# Designing a nanobody against 7,8-dihydroneopterin aldolase

The target is 7,8-dihydroneopterin aldolase from Cyanophyceae.

Target sequence: MDILHVKGIRGYGYTGYFDAEQSLGQWFEVDLTFWLDLSVAGKSDDLDDTLDYGQAATITQEIIKTSKFKMVERLADAIATAMLDLDPVDKVKVCLTKCQPPIPEFEGEIQLEIVRSRS

Starting nanobody, numbered sequentially rather than by an antibody scheme: EVQLVESGGGLVQPGGSLRLSCTTSTSLLSFSFIGWYRQAPGKQRELVASIDFSGRTVYADSMKGRFTISRDNARNTVFLEMNNLTTEDTAVYYCNAAISLGLRSYGEYWGQGTQVTVSS

Structure prediction before any mutation:
């Protein structure tokens, strides 16, 4: 089982619990980890035998920018679901970072990591 | 117990201006957001303007350029300056404070509201 990473996907999104948070928006960052078999593309040298990681990044950015969920758990799940619709993805990890959480005197980040597989 | 007390509402002619005040019983910096909502008769309550603990501000699109939110942290007071008022701005204006106390602790506090009436 091989691994492919698509890291550093940034988008300005409007997912947040508070109304003002959704209106203000914030930066989200996503790292994707895919479990897949890369041996076929490694031997064939054929684009059709591997993941379109450009599409994966573009779809993720679009979900971040257009979604207005209350919970970051919901946003991460939506991204994972969309990633599992891509060939040849069987398993994906989504690492979603809320870069500017609205917690007074807290200068850190909130990061959620979920793993999803085709059932 | 957090208390929010609004003042500054009243009757004003179209094109006029008003300044609303909201004084809190605790530090403004303890809230994630503090600001103003309004509710006109028969309509849903809507966000007007808000300011976060770091000083970033947000305005509803229809208020952009006409309304200004500001604060005096030493006096625990947030202000809404409303200019070029129209009859569509007639509503009860509510002070609102939102707080995140951690992952699962969320709170909202509301004032009792102050009436703003714009009529000729």
């Amino acid at each position: 089982m091989d691994i492919l990473h698509v890291k550093g996907i940034r988008g300005y999104g409007y997912t947040g619990y508070f109304d003002a948070e959704q209106s203000l928006g914030q930066w989200f960052e996503v790292d994707l980890t895919f479990w897949l078999d890369l041996s076929v593309a490694g031997k064939s040298d054929d684009l059709d035998d591997t993941l379109d990681y450009g599409q994966a990044a573009t779809i993720t950015q679009e979900i971040i920018k257009t979604s207005k969920f209350k919970m970051v758990e919901r946003l991460a799940d939506a991204i994972a679901t969309a990633m599992l619709d891509l060939d040849p993805v069987d398993k994906v990890k989504v690492c979603l970072t809320k870069c500017q959480p609205p917690i007074p005197e807290f200068e850190g980040e909130i990061q959620l990591e979920i793993v999803r597989s085709r059932s | 117990e957090v208390q929010l007390v609004e003042s500054g509402g009243g009757l004003v002619q179209p094109g006029g201006s008003l300044r609303l005040s909201c004084t809190t019983s605790t530090s403004l910096l303890s809230f994630s957001f503090i600001g103003w909502y309004r509710q006109a008769p028969g309509k849903q309550r809507e966000l007007v303007a808000s300011i976060d603990f770091s000083g970033r501000t947000v305005y509803a699109d229809s208020m952009k350029g006409r309304f200004t939110i500001s604060r005096d942290n030493a006096r625990n007071t947030v202000f809404l300056e409303m200019n070029n008022l129209t009859t569509e701005d007639t509503a009860v204006y509510y002070c609102n404070a939102a707080i995140s106390l951690g992952l699962r602790s969320y709170g909202e506090y509301w004032g009792q509201g102050t009436q703003v009436t714009v009529s000729s």

Every structure and every effect on binding described here is a computational prediction, not a measurement.

## CDR3 and CDR1 near target F18 and P102

Q: What does I99L, in the binder's CDR3, do to the starting design?

A: Predicted binding is essentially unchanged. Isoleucine only grazes target F18, and leucine grazes target F18 and P104. Swapping similar hydrophobic side chains at such a marginal contact seems to matter little, so the starting design remains the reference, the best design so far.

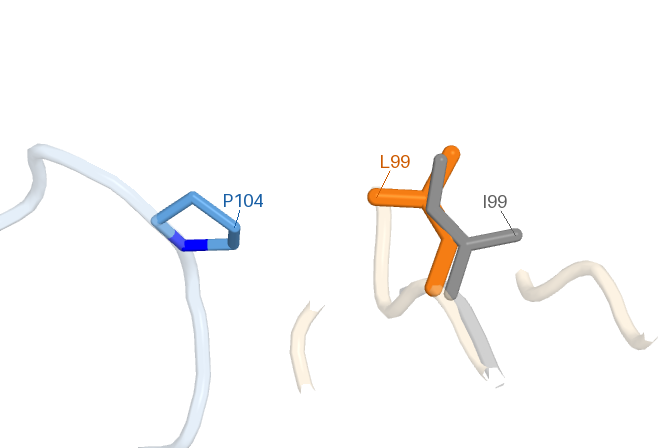
Close-up of I99L near target P104, with the old side chain in gray, the new one in orange and target residues in blue. These views use one predicted model apiece and draw its polar contacts as dashes; the description keeps to bonds found in a majority of the models.

Q: How does the design with S32L in CDR1 fare?

A: It is expected to be a much weaker binder. Binder S32 rests against target P102 and hydrogen-bonds to its backbone. With leucine, the nanobody cannot be placed reliably on the target. Leucine is bulkier and has no hydroxyl, and either difference could be responsible. The serine stays.

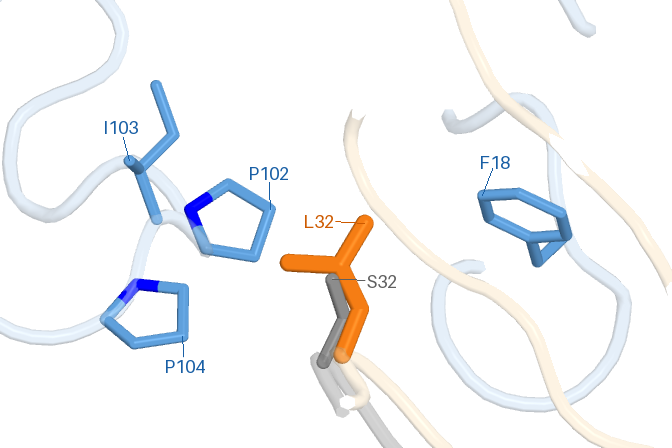
Binder S32L with target F18, P102, I103 and P104.

Q: What comes of S100Q in CDR3?

A: The result is a predicted gain. Serine contacts only target F18, whereas glutamine also reaches target P102 and I103, probably because its longer side chain can lie across these nonpolar residues. Nearby, binder F33 gains contact with target L24, and binder Y37 settles against target D19. This design becomes the reference.

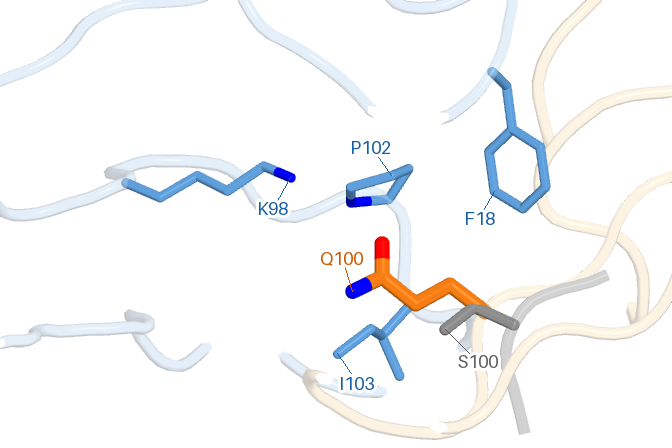
Binder S100Q with target F18, K98, P102 and I103.

Q: What happens with S32N in CDR1?

A: This mutation is predicted to weaken binding sharply. Serine's hydrogen bond to the backbone of target P102 gives way to a complex too uncertain to interpret. Asparagine can also form hydrogen bonds, so polarity alone appears insufficient, and the space may be too tight for it. The reference stands.

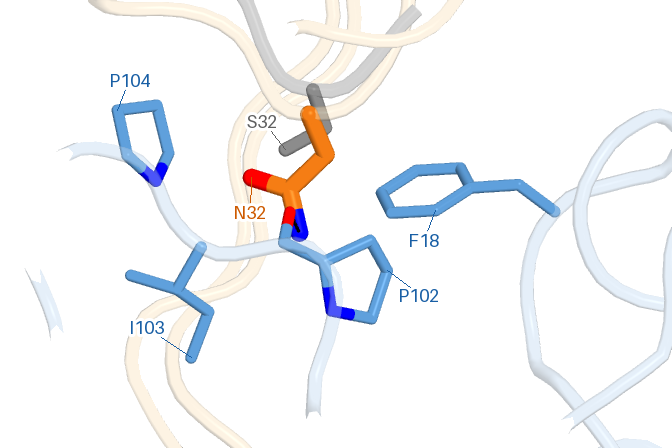
Binder S32N beside target F18, P102, I103 and P104.

Q: Does L101N, in CDR3, alter predicted binding?

A: Not appreciably. Leucine only brushes target I103, and asparagine makes no consistent contact with the target. The leucine apparently contributes little, and the reference is kept.

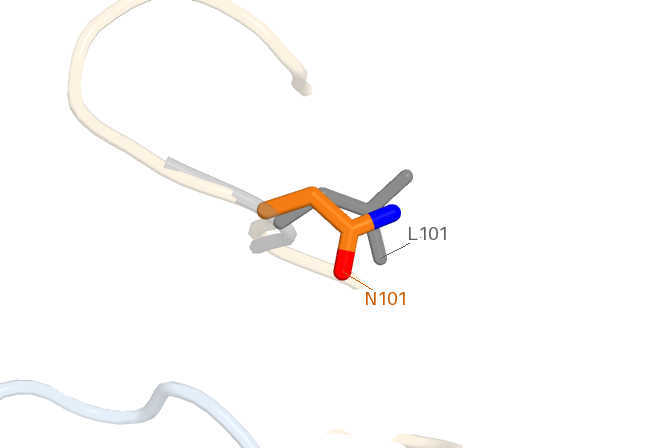
Binder L101N, with no target residue close enough to be drawn.

Q: And S32G, which removes this CDR1 side chain?

A: It brings a predicted loss, though a milder one than leucine or asparagine did. Glycine gives up the hydrogen bond and only skims target P102 and P104.

The surrounding interface shifts. Binder V58 meets target L24, binder I99 meets target P104, and binder Q100 forms a backbone-to-backbone hydrogen bond with target P102. However, binder F33 and Q100 both leave target F18, and binder Y37 loses its hydrogen bond to target D19. Together, the mutations at binder position 32 suggest a need for both small size and a hydroxyl. Serine is retained.

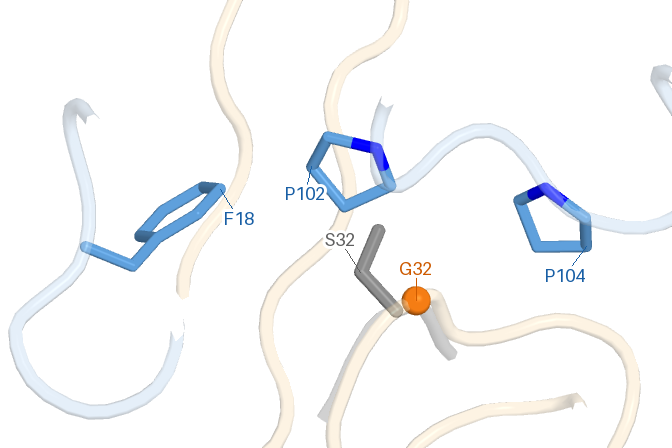
Binder S32G with target F18, P102 and P104.

Q: What follows from combining F33G in CDR1 with G107F in CDR3?

A: A large predicted loss follows. In the reference, binder F33 lies against target F18, A20, E21, L24 and P102, while binder G107 hardly meets target F18. The double mutant has no dependable binding arrangement. Removing a central aromatic ring could leave a cavity, and adding one in place of glycine could crowd the loop. The effects cannot be separated, and neither mutation is kept.

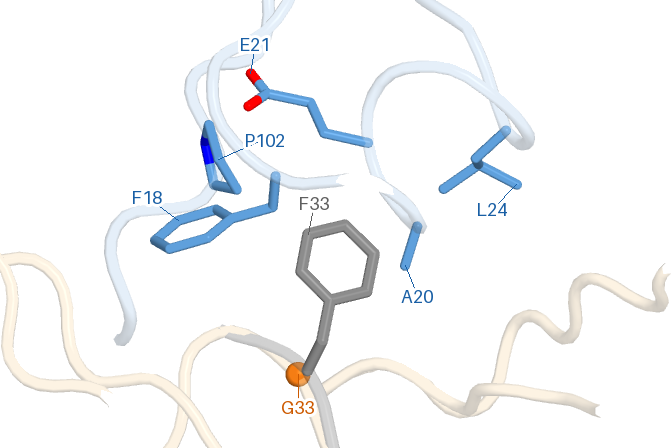
Binder F33G, with the variant laid onto the earlier design's pose, beside target F18, A20, E21, L24 and P102.

Q: How does I99W in CDR3 compare with the reference?

A: It is expected to be a weaker binder. Tryptophan, like isoleucine, only grazes target F18, and binder Y106 loses its contact with that residue. Since leucine was tolerated here, the larger ring may disturb the loop without adding useful contact. Isoleucine stays.

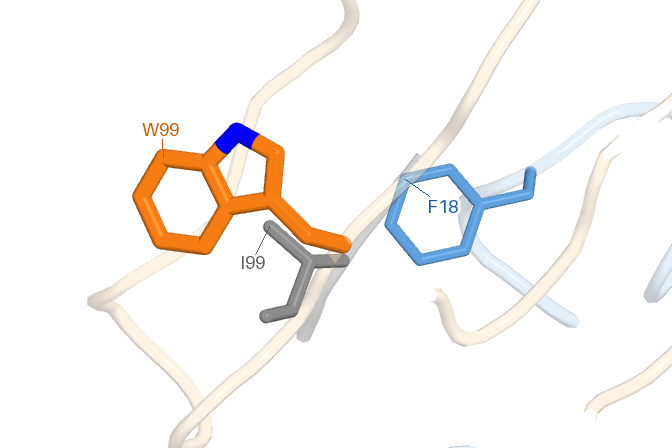
Binder I99W next to target F18.

## CDR2 and the middle of CDR3

Q: What is the effect of L101R in CDR3?

A: It is predicted to strengthen binding, and this design becomes the reference. The contacts do not explain why: arginine brushes target I103 just as leucine did, and binder Y37 loses its snug fit against target D19. Asparagine made no difference here, so simply removing a hydrophobic residue is an unlikely explanation. Longer-range attraction to this acidic target is one possibility.

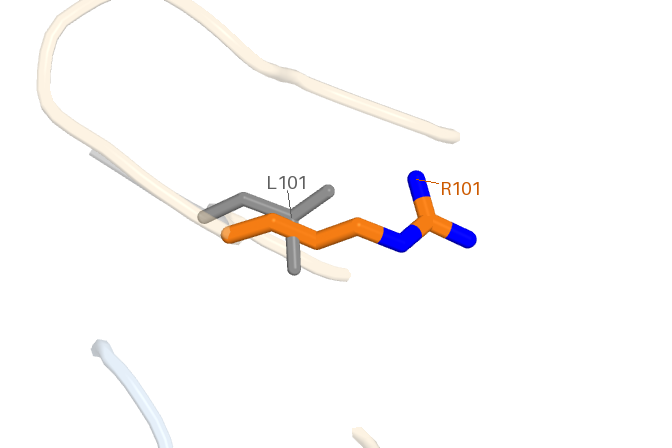
Binder L101R, with no target residue near enough to appear.

Q: How does a design pairing S54R in CDR2 with R104Y in CDR3 do?

A: It is expected to be a stronger binder. Binder S54 has no lasting contact with the target, while arginine there hydrogen-bonds to the backbone of target P101. Binder R104 forms a salt bridge with target E73. Tyrosine replaces that with a hydrogen bond to the same glutamate and also lies against target M71.

Arginine's reach and tyrosine's combination of ring and hydroxyl both plausibly suit their sites, but neither mutation is tested alone. Both enter the new reference.

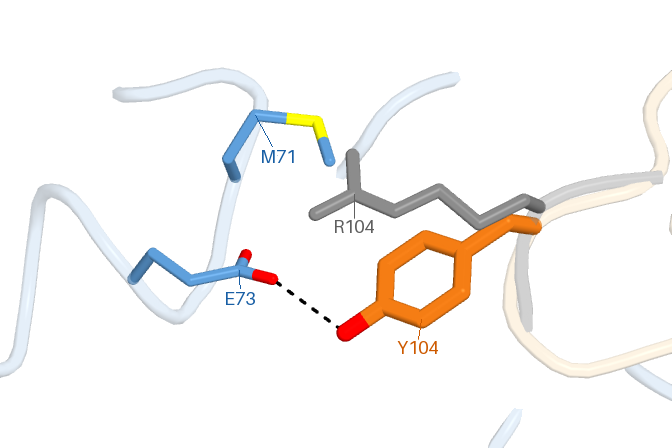
Binder R104Y with target M71 and E73.

## CDR3 around target Y17, F18 and the proline-rich loop

Q: What does A98D in CDR3 change?

A: Predicted binding stays about level. Aspartate sits against target F18, as alanine does. Binder R54 gains contact with target Q100, and binder R56 hydrogen-bonds to it. Meanwhile, in the binder's framework, Y37 loses its hydrogen bond to target D19 and L47 leaves target A20. These changes may offset each other, and alanine is retained.

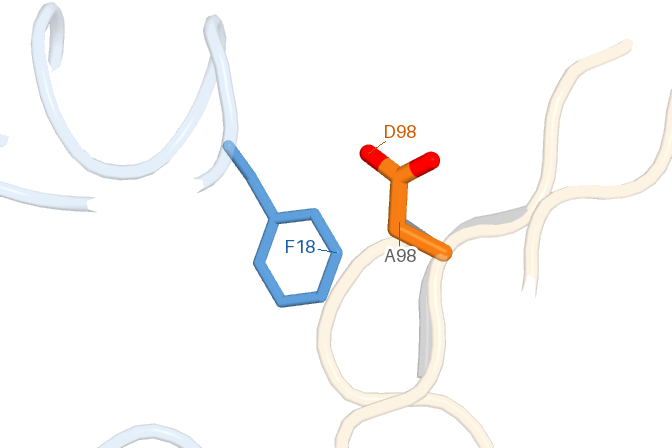
Binder A98D beside target F18.

Q: What happens when Q100A and Y106F are made together in CDR3?

A: The pair is predicted to weaken binding. Alanine at binder position 100 keeps the contact with target F18 but loses glutamine's contact with target I103. Phenylalanine at binder position 106 meets target Y17 and F18, as tyrosine does. The shorter reach at position 100 would fit the earlier gain from S100Q, but the missing tyrosine hydroxyl could also matter. Both mutations are dropped.

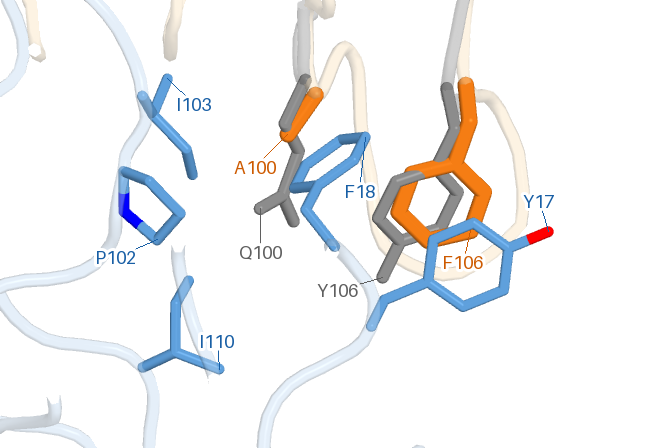
Binder Q100A and Y106F with target Y17, F18, P102, I103 and I110.

Q: What about Y106V in CDR3, on its own?

A: The outcome is a predicted loss. Valine still contacts target Y17 and F18, so the partners alone do not account for it. A small branched side chain probably covers these aromatic residues less well than a ring does. Tyrosine stays.

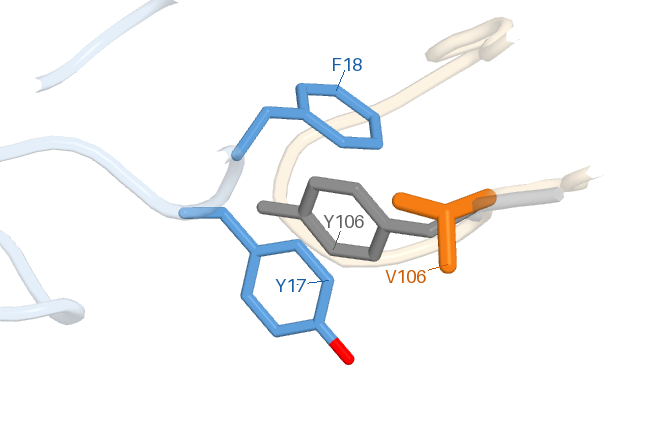
Binder Y106V with target Y17 and F18.

Q: How does S32L in CDR1 fare alongside G102V in CDR3?

A: This design is expected to be a far weaker binder. In the reference, binder S32 hydrogen-bonds to the backbone of target P102, and binder G102 lightly touches target I103. The mutant cannot be positioned with any confidence. S32L alone had a similar effect on the starting design, so it could explain this result, leaving the effect of G102V unknown. Neither is kept.

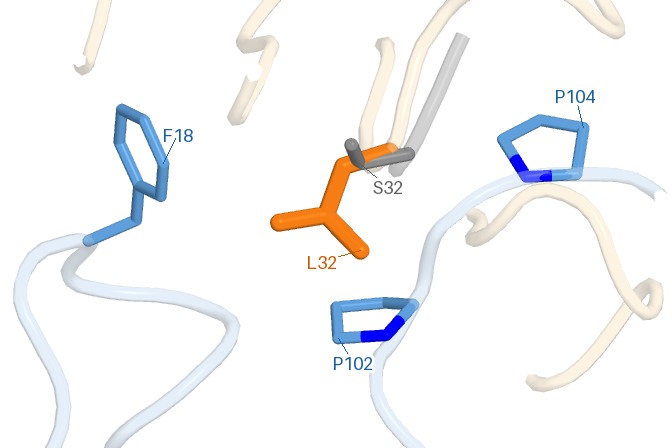
Binder S32L with target F18, P102 and P104.

Q: Where does Q100I in CDR3 leave the design?

A: It is predicted to weaken binding. Isoleucine contacts target F18 and I103, as glutamine does, and also target P102. Binder D52 gains contact with target L24, and binder E108 with target F18. But binder F33 loses target F18 and L24, and binder L47 loses target A20. The branched side chain may displace its neighbors where flexible glutamine fits among them. The reference keeps glutamine.

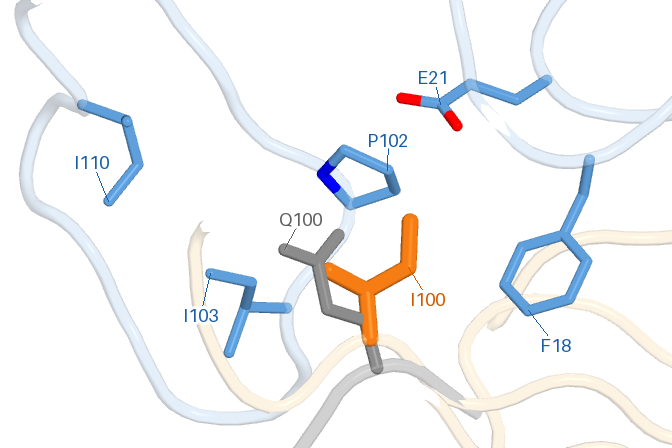
Binder Q100I with target F18, E21, P102, I103 and I110.

Q: What results from A98D together with G102P, both in CDR3?

A: Together they give a predicted loss. Aspartate again contacts target F18, with the same trade of framework contacts for contacts with target Q100. Proline presses against target I103, which glycine only skimmed, but binder L103 loses target I110. Because A98D alone was about neutral on this reference, proline is the likelier cause, perhaps by restricting the loop's backbone. The reference is unchanged.

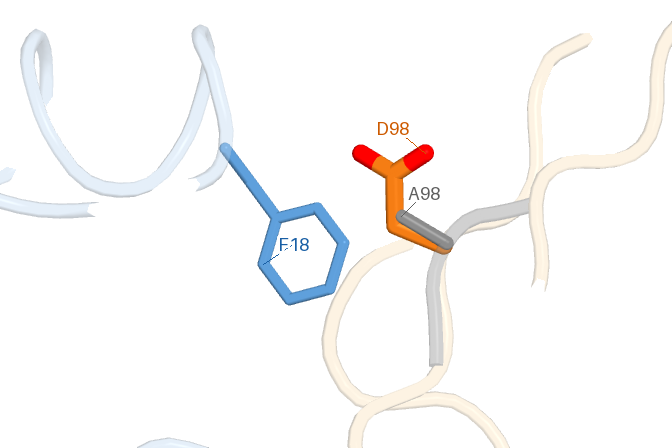
Binder A98D next to target F18.

## The whole interface

The best design carries S54R, S100Q, L101R and R104Y. It is expected to be a much stronger binder than the starting nanobody, although its modelled interface is only moderately confident.

Final sequence: EVQLVESGGGLVQPGGSLRLSCTTSTSLLSFSFIGWYRQAPGKQRELVASIDFRGRTVYADSMKGRFTISRDNARNTVFLEMNNLTTEDTAVYYCNAAIQRGLYSYGEYWGQGTQVTVSS

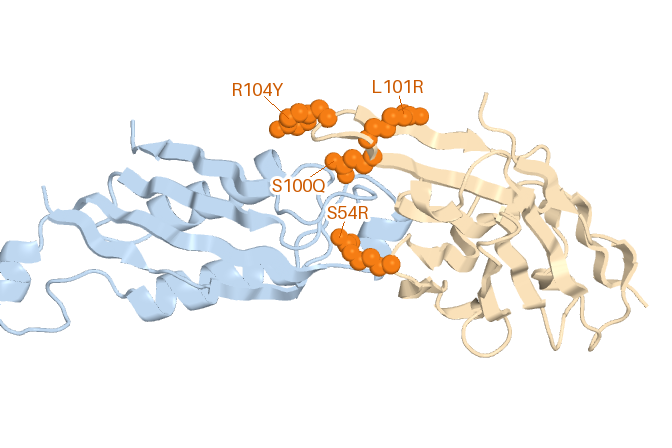
The whole final complex, with the target in pale blue, the binder in pale orange and side chains that differ from the start as orange spheres.

The predictions favor a binder that covers target F18 and the loop from P101 to P104. Binder position 32 needs a small hydrogen-bonding side chain, with serine preferred, against target P102. Aromatic binder residues F33, F53 and Y106 cover this region and its neighbors, although F33 was changed only in a pair and F53 never. At binder position 100, long, unbranched glutamine is favored for spanning target F18 and I103.

Around this center, the predictions favor arginine at binder position 101, for unclear reasons. They also favor, as a pair, binder R54 reaching the backbone of target P101 and binder Y104 meeting target M71 and E73. Framework contacts from binder Y37 and L47 to target D19 and A20 appear exchangeable for contacts elsewhere.

In the binder, the predictions argue most strongly against side chains larger than serine at position 32 and against combining F33G with G107F. They also disfavor glycine at 32, tryptophan at 99, isoleucine at 100, valine at 106 and probably proline at 102.